Researcher: The target is a winged helix-turn-helix transcriptional regulator from Acidobacteriota.

Target sequence: MTTDTLRPLVDTLKALAHPVRLRILALLQGGELCVCEVAEVLGLAPSTVSEHLTALRRTGLVRERKVGRWVHVALADEAAARPMVEALWPLMAAAEADLARDLAQARALRCVTCDPAACPVPEPA

Starting minibinder: NNQEERNAARAQAIIPGLAALYREMAEDHSRRFERRYRRRLRRLERDIDELEASSEDDEDFQNDVEQFRRHLRQLQRHVRRIFGN

The two are predicted to dock like this:
């Protein structure tokens, strides 16, 4: 195996070496989200999120699709992208307390846009 | 700055408003928050009405409006079940 055959893996690792991009990937483990929803959860401008998504897309980690007027982003179906993110998940969850809050917010946003049956139901007192 | 961009911004603001109410009411629906939840629901209803009016000829936004109204009605039912009226 030569260093030229490793370059795609190195580029993927470089794309993962950013806190915002790791948080984006963690959010997408729960399903696809609109770019604006990722921006809302992370507290970033949509243009900033789009720049990070471009970096992730170039390495095959994510893909985008237009659904009506909305641009949605999801983890790519490629085997390399999925196992890589799955291996990082426990480390990110252990290292970042805000991640659980981000995931809860993303789940609530997804209930509004994609899965109304999953929306939380308050229990009466 | 065109009308389509303004409508998209309106829709993008409505989504987190609905999501926050779902999350907050599930976490804490004590009576001390009743007035705040009802006020936020009225604000969301106005925002949805405005989007509907400004996008009358745009099928995609009208589909968004229909979906947002279903969520608004569900949240209003939760408020009635929890607080009465």
């Amino acid at each position: 195996m030569t260093t030229d055959t490793l370059r795609p893996l190195v580029d993927t690792l470089k794309a993962l070496a950013h806190p915002v991009r790791l948080r984006i990937l963690a959010l997408l483990q729960g399903g696809e989200l609109c770019v604006c929803e990722v921006a809302e959860v992370l507290g970033l401008a949509p243009s900033t999120v789009s720049e990070h998504l471009t970096a992730l897309r170039r390495t095959g980690l994510v893909r985008e699709r237009k659904v009506g007027r909305w641009v949605h982003v999801a983890l790519a179906d490629e085997a390399a992208a999925r196992p890589m993110v799955e291996a990082l998940w426990p480390l990110m969850a252990a290292a970042e307390a805000d991640l659980a809050r981000d995931l809860a917010q993303a789940r609530a946003l997804r209930c509004v846009t994609c899965d109304p049956a999953a929306c939380p139901v308050p229990e009466p007192a | 700055n065109n009308q389509e961009e303004r409508n998209a911004a309106r829709a993008q603001a409505i989504i987190p408003g609905l999501a926050a109410l779902y999350r907050e009411m599930a976490e804490d629906h004590s009576r001390r928050f009743e007035r705040r939840y009802r006020r936020r629901l009225r604000r969301l209803e106005r925002d949805i009405d405005e989007l509907e009016a400004s996008s009358e000829d745009d099928e995609d936004f009208q589909n968004d409006v229909e979906q947002f109204r279903r969520h608004l009605r569900q949240l209003q039912r939760h408020v009635r079940r929890i607080f009465g009226n």

Modeller: Every structure and binding outcome here is computed, and none is measured.

Researcher: For the first trial, assess whether the binder swaps Asp60→Glu and His71→Val damage binding.

Modeller: They do; predicted binding suffers badly. Both sit in helix 3. Binder Asp60 only grazes the target, but His71 hydrogen-bonds to the backbone of target Val112 and rests against Val112 and Pro116. A valine side chain cannot make that bond, which may explain the loss, though the variant has no reliable pose to inspect. The starting design remains the current lead.

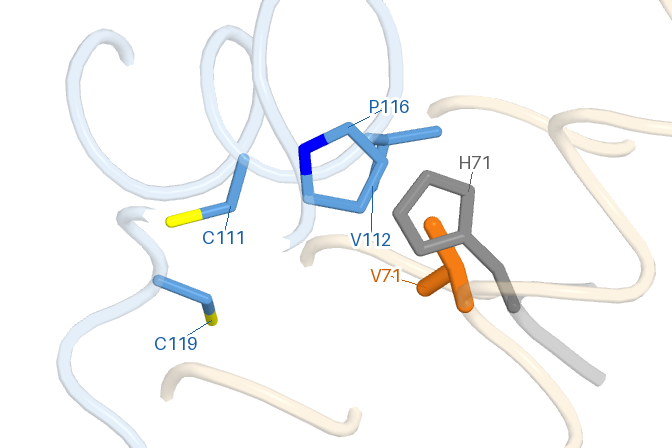
His71→Val near target Cys111, Val112, Pro116 and Cys119, with the old side chain gray, the new one orange and target residues blue. Here and below, any dashes link polar atoms that lie close in one sampled model; the discussion ignores those that don't recur across predictions.

Researcher: So if I introduce Met25→Leu and Ile82→Arg, does binding go down?

Modeller: Yes, it is predicted to drop. Binder Ile82 in helix 3 lies against target Pro122, which Met25 in helix 1 just brushes. Neither replacement holds a contact, and binder His29 loses both Pro122 and its hydrogen bond to the target's Glu123 backbone. A charged arginine probably suits that nonpolar proline ring poorly.

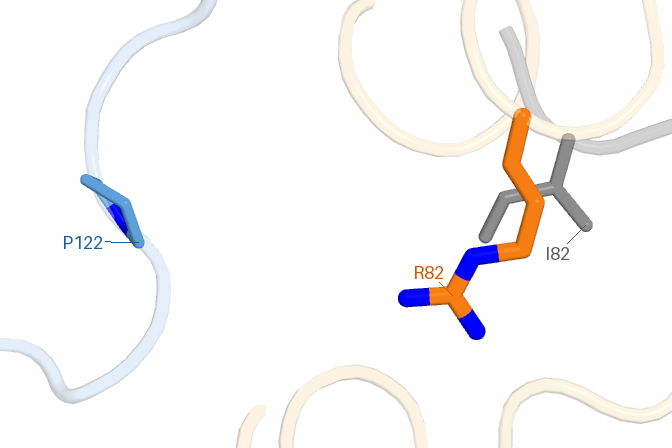
Ile82→Arg beside target Pro122.

Researcher: Are Ala11→Trp and Pro16→Phe likely to hurt the interaction?

Modeller: Yes, they are expected to hurt it. In helix 1, Trp11 keeps alanine's contact with target Trp70, while Phe16 extends from target Glu40 to Cys36, Glu37 and Leu109. However, binder Phe61 leaves target Arg69, and binder Gln67 loses its bond to the target's Thr113 backbone. The added bulk may shift how helix 3 sits.

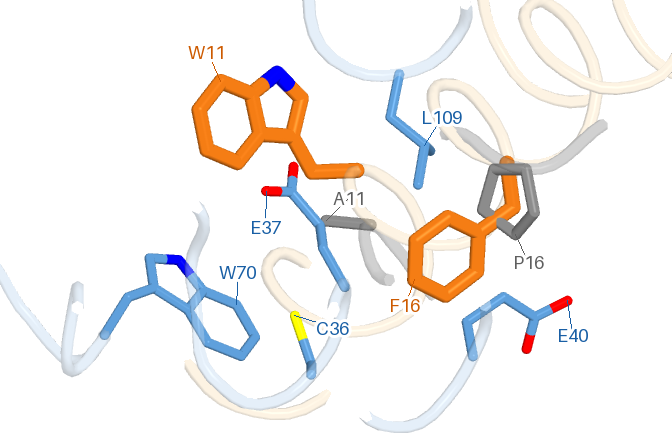
Pro16→Phe and Ala11→Trp with target Cys36, Glu37, Glu40, Trp70 and Leu109.

Researcher: Does the variant with Asp64→Met and Gln67→Leu outperform the current lead?

Modeller: No, it underperforms in the prediction. From helix 3, Asp64 hydrogen-bonds to target Trp70, and Gln67 to the backbone of target Val112 and Thr113. With nonpolar replacements the binder docks differently, putting Met64 against target Leu13 and Ala17 and Leu67 faintly against target Leu22. Those hydrogen bonds may help set the orientation.

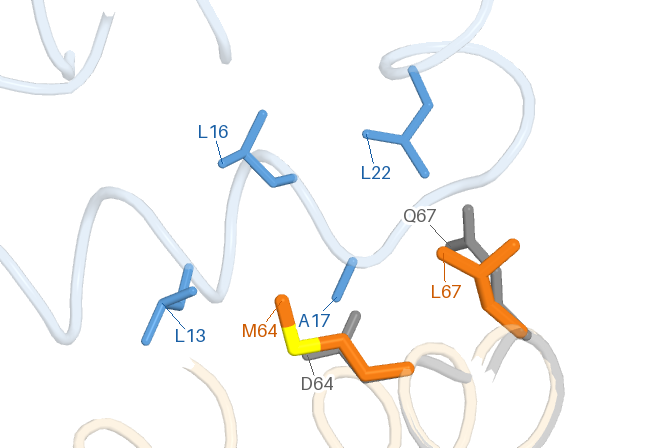
Asp64→Met and Gln67→Leu near target Leu13, Leu16, Ala17 and Leu22, with the old binder laid onto the new pose.

Researcher: Is Met25→Trp with Ile82→Ser better, worse or the same as the current lead?

Modeller: Far worse, as modelled, and no dependable arrangement emerges. Both original residues face target Pro122. Small, polar serine would remove isoleucine's nonpolar cover, and tryptophan might crowd the same loop, but their effects cannot be separated.

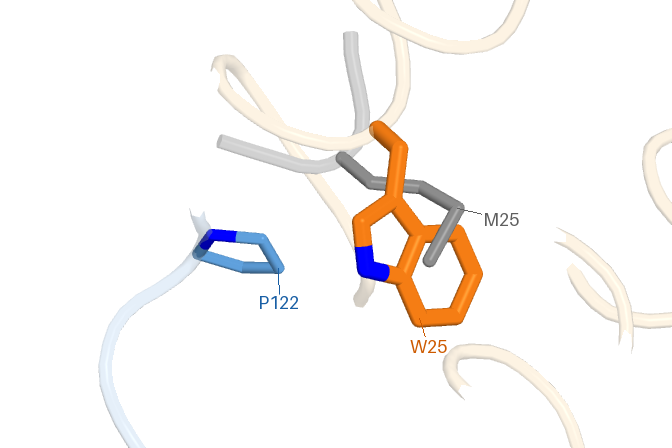
Met25→Trp beside target Pro122.

Researcher: Hypothetically, would Gln12→Trp and Ile82→Arg make binding worse or better?

Modeller: Worse, by prediction. In helix 1, Trp12 retains glutamine's contacts with target Cys36 and Trp70 and adds Cys34 and Glu37. Binder Arg82, though, hardly reaches target Pro122. That arginine also appears in an earlier losing pair, so it is a plausible cause, and the ring at position 12 cannot be judged alone.

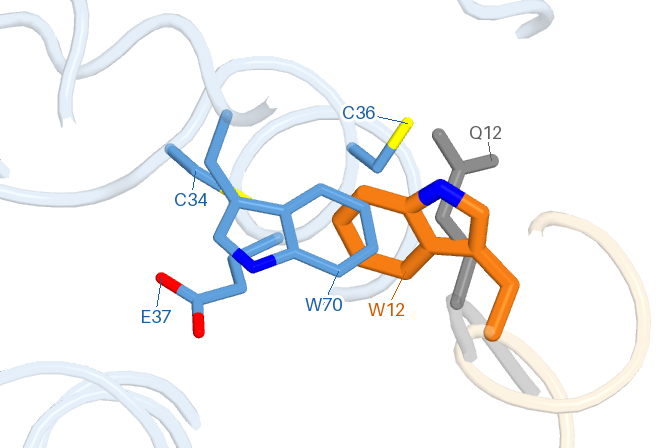
Gln12→Trp among target Cys34, Cys36, Glu37 and Trp70.

Researcher: Assess whether Ala11→Leu and Ile15→Met damage binding.

Modeller: They do; computed binding suffers. Binder Leu11 still meets target Trp70. A turn along helix 1, Ile15 bridges target Trp70, Val112 and Thr113, whereas methionine trades Trp70 for Cys36, Glu37 and Leu109. Binder Phe68 also gains target Val112. Despite the wider reach, flexible methionine may fill this space less snugly than branched isoleucine.

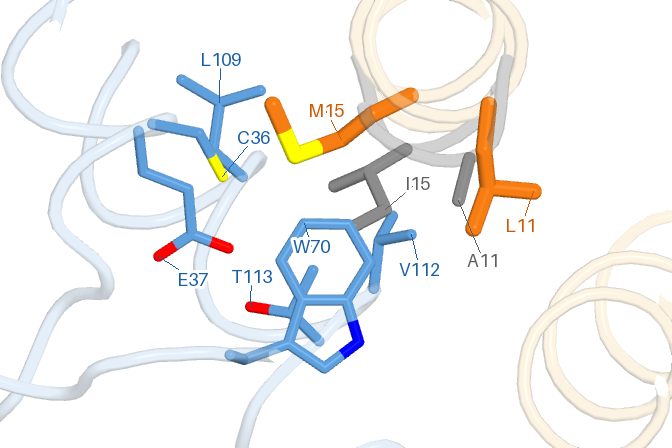
Ile15→Met and Ala11→Leu with target Cys36, Glu37, Trp70, Leu109, Val112 and Thr113.

Researcher: If I introduce Pro16→Val and Phe61→Ala, does binding go down?

Modeller: No, predicted binding goes up, and both swaps enter the current lead. Binder Val16 touches target Glu40, as proline does. In helix 3, Ala61 largely gives up target Arg69, which binder Ala8 now meets, while binder Gln12 loses target Trp70. These contacts don't clearly explain the gain. Replacing proline may steady helix 1 by restoring a backbone hydrogen-bond donor, with valine compact enough to fit where phenylalanine may not.

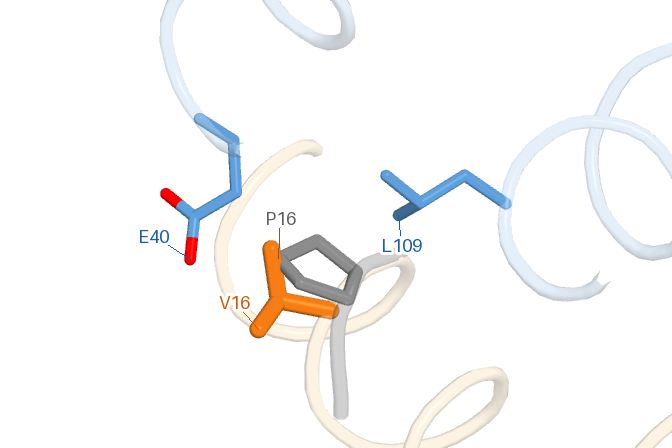
Pro16→Val near target Glu40 and Leu109.

Researcher: Are Met25→Val and His78→Val likely to hurt the interaction?

Modeller: Yes, the prediction is that they hurt it. In the current lead, Met25 from helix 1 and His78 from helix 3 both lean on target Pro122. So do the valines, leaving no change in contacts to explain the decline.

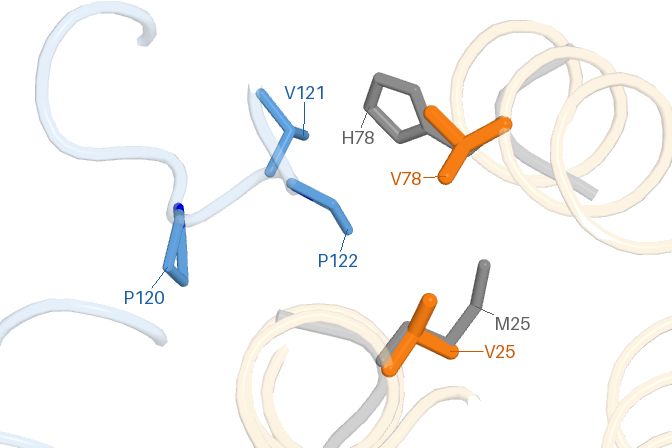
His78→Val and Met25→Val beside target Pro120, Val121 and Pro122.

Researcher: Is it correct to say that Val16→Leu with His71→Leu outperforms the current lead?

Modeller: No, it is predicted to fall far behind, and its placement on the target is uncertain. Binder Val16 meets target Glu40, while binder His71 touches target Cys111 and Val112 and bonds to the Val112 backbone. Leucine cannot supply that bond either, which again casts suspicion on position 71, though extra size at 16 could contribute.

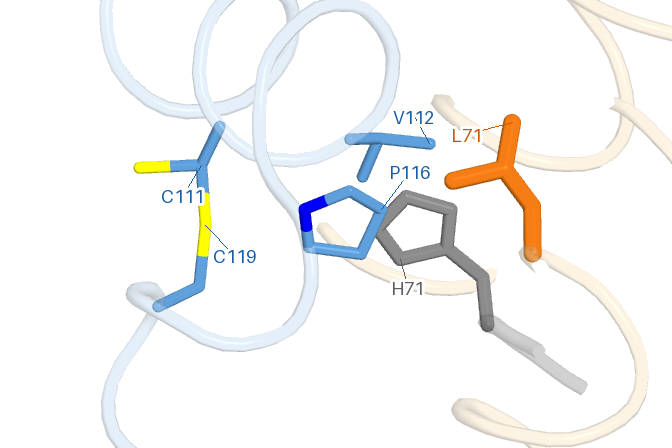
His71→Leu near target Cys111, Val112, Pro116 and Cys119.

Researcher: Is Arg23→Lys with His78→Leu better, worse or the same as the current lead?

Modeller: Worse, as computed. Lys23 in helix 1 preserves the positive charge and the contact with target Ala104, and binder Leu78 stays on target Pro122. The contacts offer no reason, although a second loss with an aliphatic residue at binder position 78 hints that histidine is useful there.

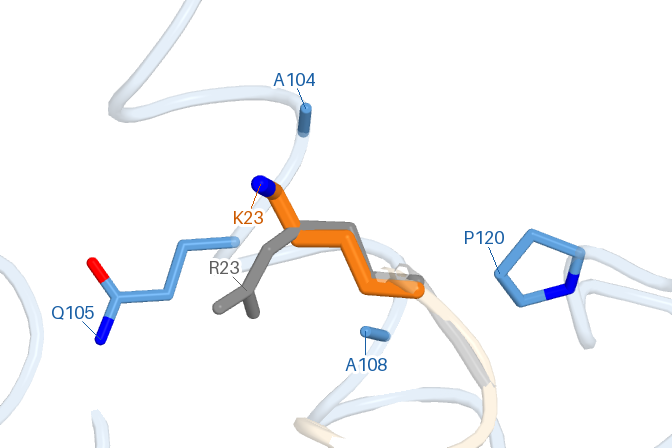
Arg23→Lys near target Ala104, Gln105, Ala108 and Pro120.

Researcher: Would Ala11→Arg and Ala19→Ile make this binder worse or better?

Modeller: Much worse in the prediction, with no trustworthy pose. In helix 1, Ala11 skims target Arg69 and Trp70, and Ala19 sits against a target helix at Ala108 and Leu109. Isoleucine may be too large for that gap, and the new arginine could repel target Arg69.

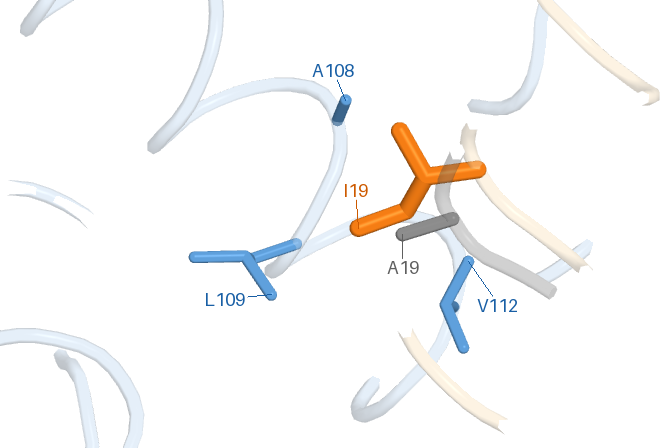
Ala19→Ile facing target Ala108, Leu109 and Val112.

Researcher: Assess whether Gln12→Phe and Gln67→Arg damage binding.

Modeller: They don't; modelled binding improves, and the current lead takes both. Binder Gln12 touches only target Cys36, whereas phenylalanine also covers Glu37, Glu40 and Trp70. Binder Arg67 keeps the bond to the target's Val112 backbone and rests on Thr113 instead of bonding to it, while binder Ile15 leaves Thr113. Binder His71 and Gln74 gain bonds to the backbone of target Cys114 and Pro116, respectively. The broad ring and a better seated helix 3 may both help.

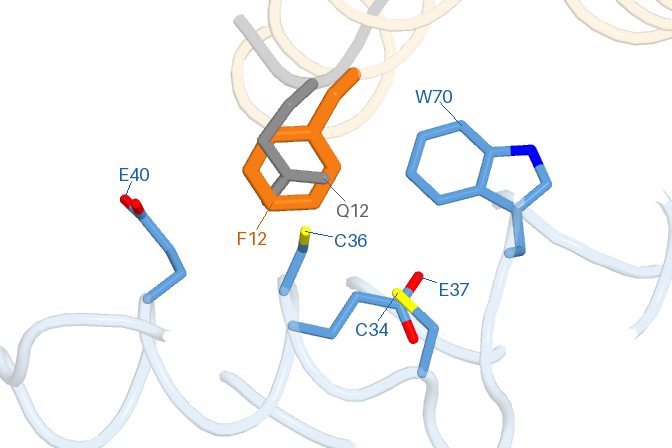
Gln12→Phe among target Cys34, Cys36, Glu37, Glu40 and Trp70.

Researcher: So if I introduce Ala8→Met and Gln74→Arg, does binding go down?

Modeller: No, it is predicted to rise, and both swaps are carried forward. Met8 in helix 1 meets target Arg69 and Trp70, as alanine does. Arg74 in helix 3 keeps the backbone bond to target Pro116, adds one to Val121, touches Cys119 and forms a salt bridge with Glu123. Its length and charge seem to suit this loop, although binder Met25 and His29 let go of it, and neither swap is tested alone.

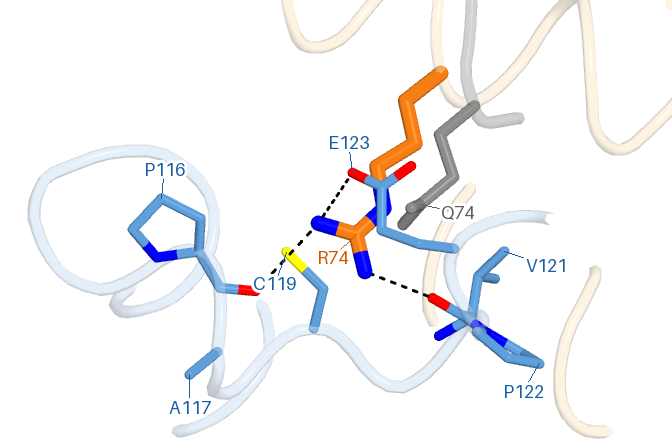
Gln74→Arg along target Pro116, Ala117, Cys119, Val121, Pro122 and Glu123.

Researcher: Are Arg23→Val and Ala26→Leu likely to hurt the interaction?

Modeller: Yes, they are expected to hurt it greatly. Binder Arg23 stretches along target Ala104, Gln105 and Ala108, which short valine scarcely reaches. Leu26, also in helix 1, adds target Pro122 to alanine's Pro120, but other contacts disappear, including the bond from binder Asp64 to target Trp70. Lost reach and added bulk may together unseat the binder.

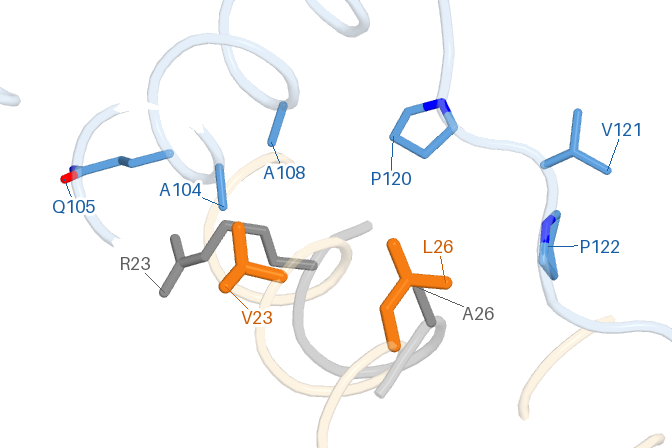
Arg23→Val and Ala26→Leu with target Ala104, Gln105, Ala108, Pro120, Val121 and Pro122.

Researcher: Does Phe68→Ser with Arg74→Glu outperform the current lead?

Modeller: No, predicted performance is about on par, so the current lead stays. In helix 3, Ser68 gives up target Val112, and Glu74 holds none of arginine's contacts. Binder Met25 and His29 return to target Pro122, perhaps compensating. The salt bridge with target Glu123 therefore looks dispensable.

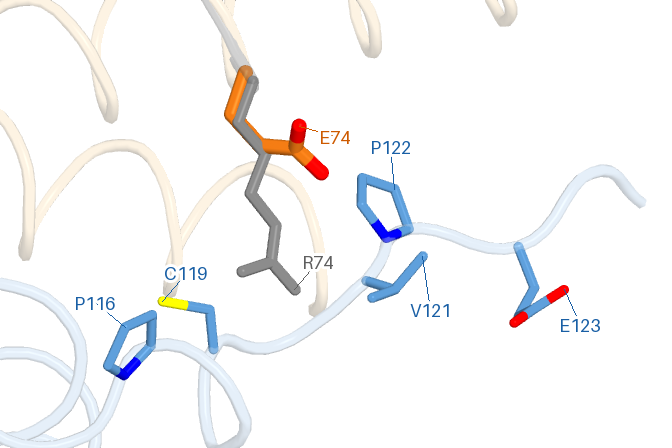
Arg74→Glu near target Pro116, Cys119, Val121, Pro122 and Glu123.

Researcher: Is Ala61→Trp with His71→Phe better, worse or the same?

Modeller: Far worse, as modelled. Binder Trp61 reaches target Arg69 and Trp70, while binder Phe12 loses Trp70. Binder Phe71 covers target Cys111, Val112, Pro116 and Cys119 but lacks histidine's backbone bonds to Cys111 and Val112. As with valine and leucine there, nonpolar contact seems a poor substitute for hydrogen bonding, though the tryptophan may also interfere.

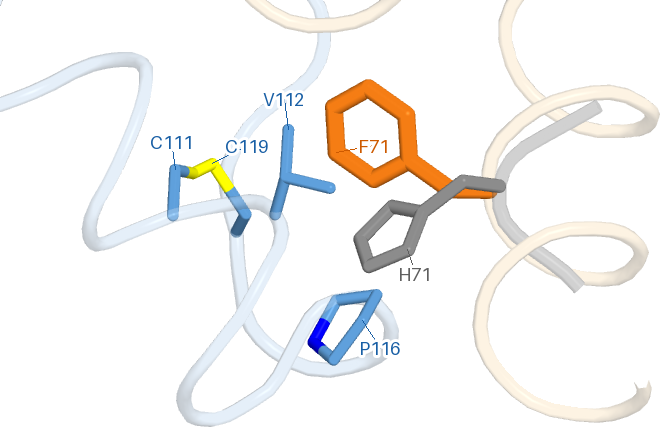
His71→Phe with target Cys111, Val112, Pro116 and Cys119.

Researcher: Hypothetically, would Ala19→Val and Phe68→Val make binding worse or better?

Modeller: Much worse, by prediction. Binder Val19 adds target Val112 to Ala108 and Leu109, but binder Val68 loses touch with Val112, and binder Arg67 loses its backbone bond there. Since the Ser68 variant holds steady and the Ile19 variant falls sharply, crowding at position 19 is the likelier cause.

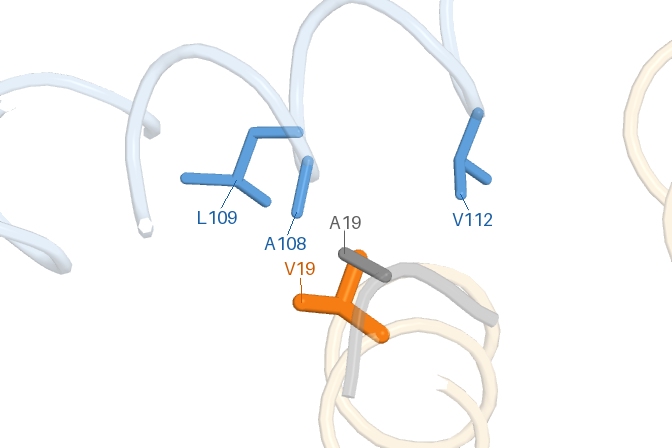
Ala19→Val facing target Ala108, Leu109 and Val112.

Researcher: Assess whether Arg23→Leu and Arg67→Tyr damage binding.

Modeller: They do; computed binding suffers. Binder Leu23 keeps only target Ala104, and binder Tyr67 merely skims the target, without arginine's bond to the Val112 backbone. Hydrogen bonds from binder Asp64 to target Trp70 and from binder His71 to target Cys111 also go. Long, flexible polar side chains seem to fit both sites better.

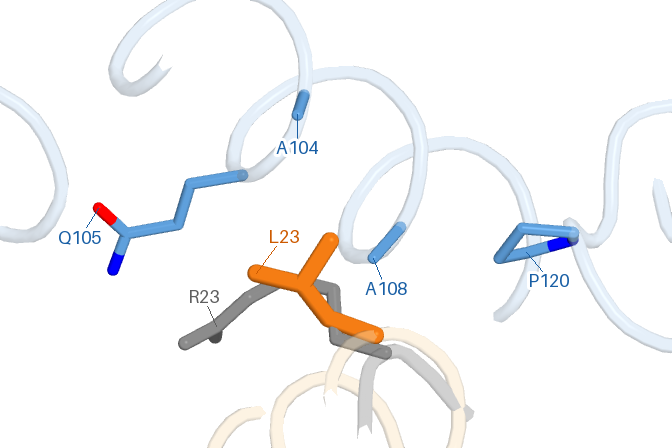
Arg23→Leu near target Ala104, Gln105, Ala108 and Pro120.

Researcher: Which design is best overall?

Modeller: The one carrying Ala8→Met, Gln12→Phe, Pro16→Val, Phe61→Ala, Gln67→Arg and Gln74→Arg. It is predicted to bind far better than the start, with a confidently modelled interface.

Final sequence: NNQEERNMARAFAIIVGLAALYREMAEDHSRRFERRYRRRLRRLERDIDELEASSEDDEDAQNDVERFRRHLRRLQRHVRRIFGN

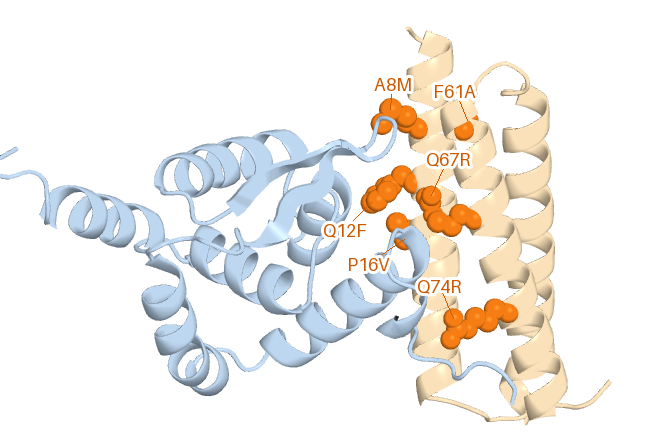
The whole final complex, with the target pale blue, the binder pale orange and side chains that differ from the start as orange spheres.

Researcher: What does this target want from a binder?

Modeller: Every trial pairs two swaps, so preferences at single positions are inferences. On binder helix 1, the predictions favor a nonpolar face: Met8 and Phe12 around target Trp70, branched Ile15 between target Trp70 and Val112, and compact Val16 by target Glu40. They favor small alanines at 11, 26 and especially 19, and a long arginine at 23. Binder Leu18 and Tyr22 also cover target Val112, but neither is varied.

On helix 3, they favor hydrogen bonding: Asp64 to target Trp70, Arg67 to the target's Val112 backbone and, above all, His71 to the backbone of target Cys111 and Val112. Binder position 61 fares best small and 78 as histidine, while 68 and 74 look more tolerant.

The predictions argue against nonpolar replacements for those hydrogen-bonding residues, branching at 19, and the pairs that disturb binder Met25 or Ile82. Touching more of the target is not enough, since several bulkier variants do so and still lose predicted binding.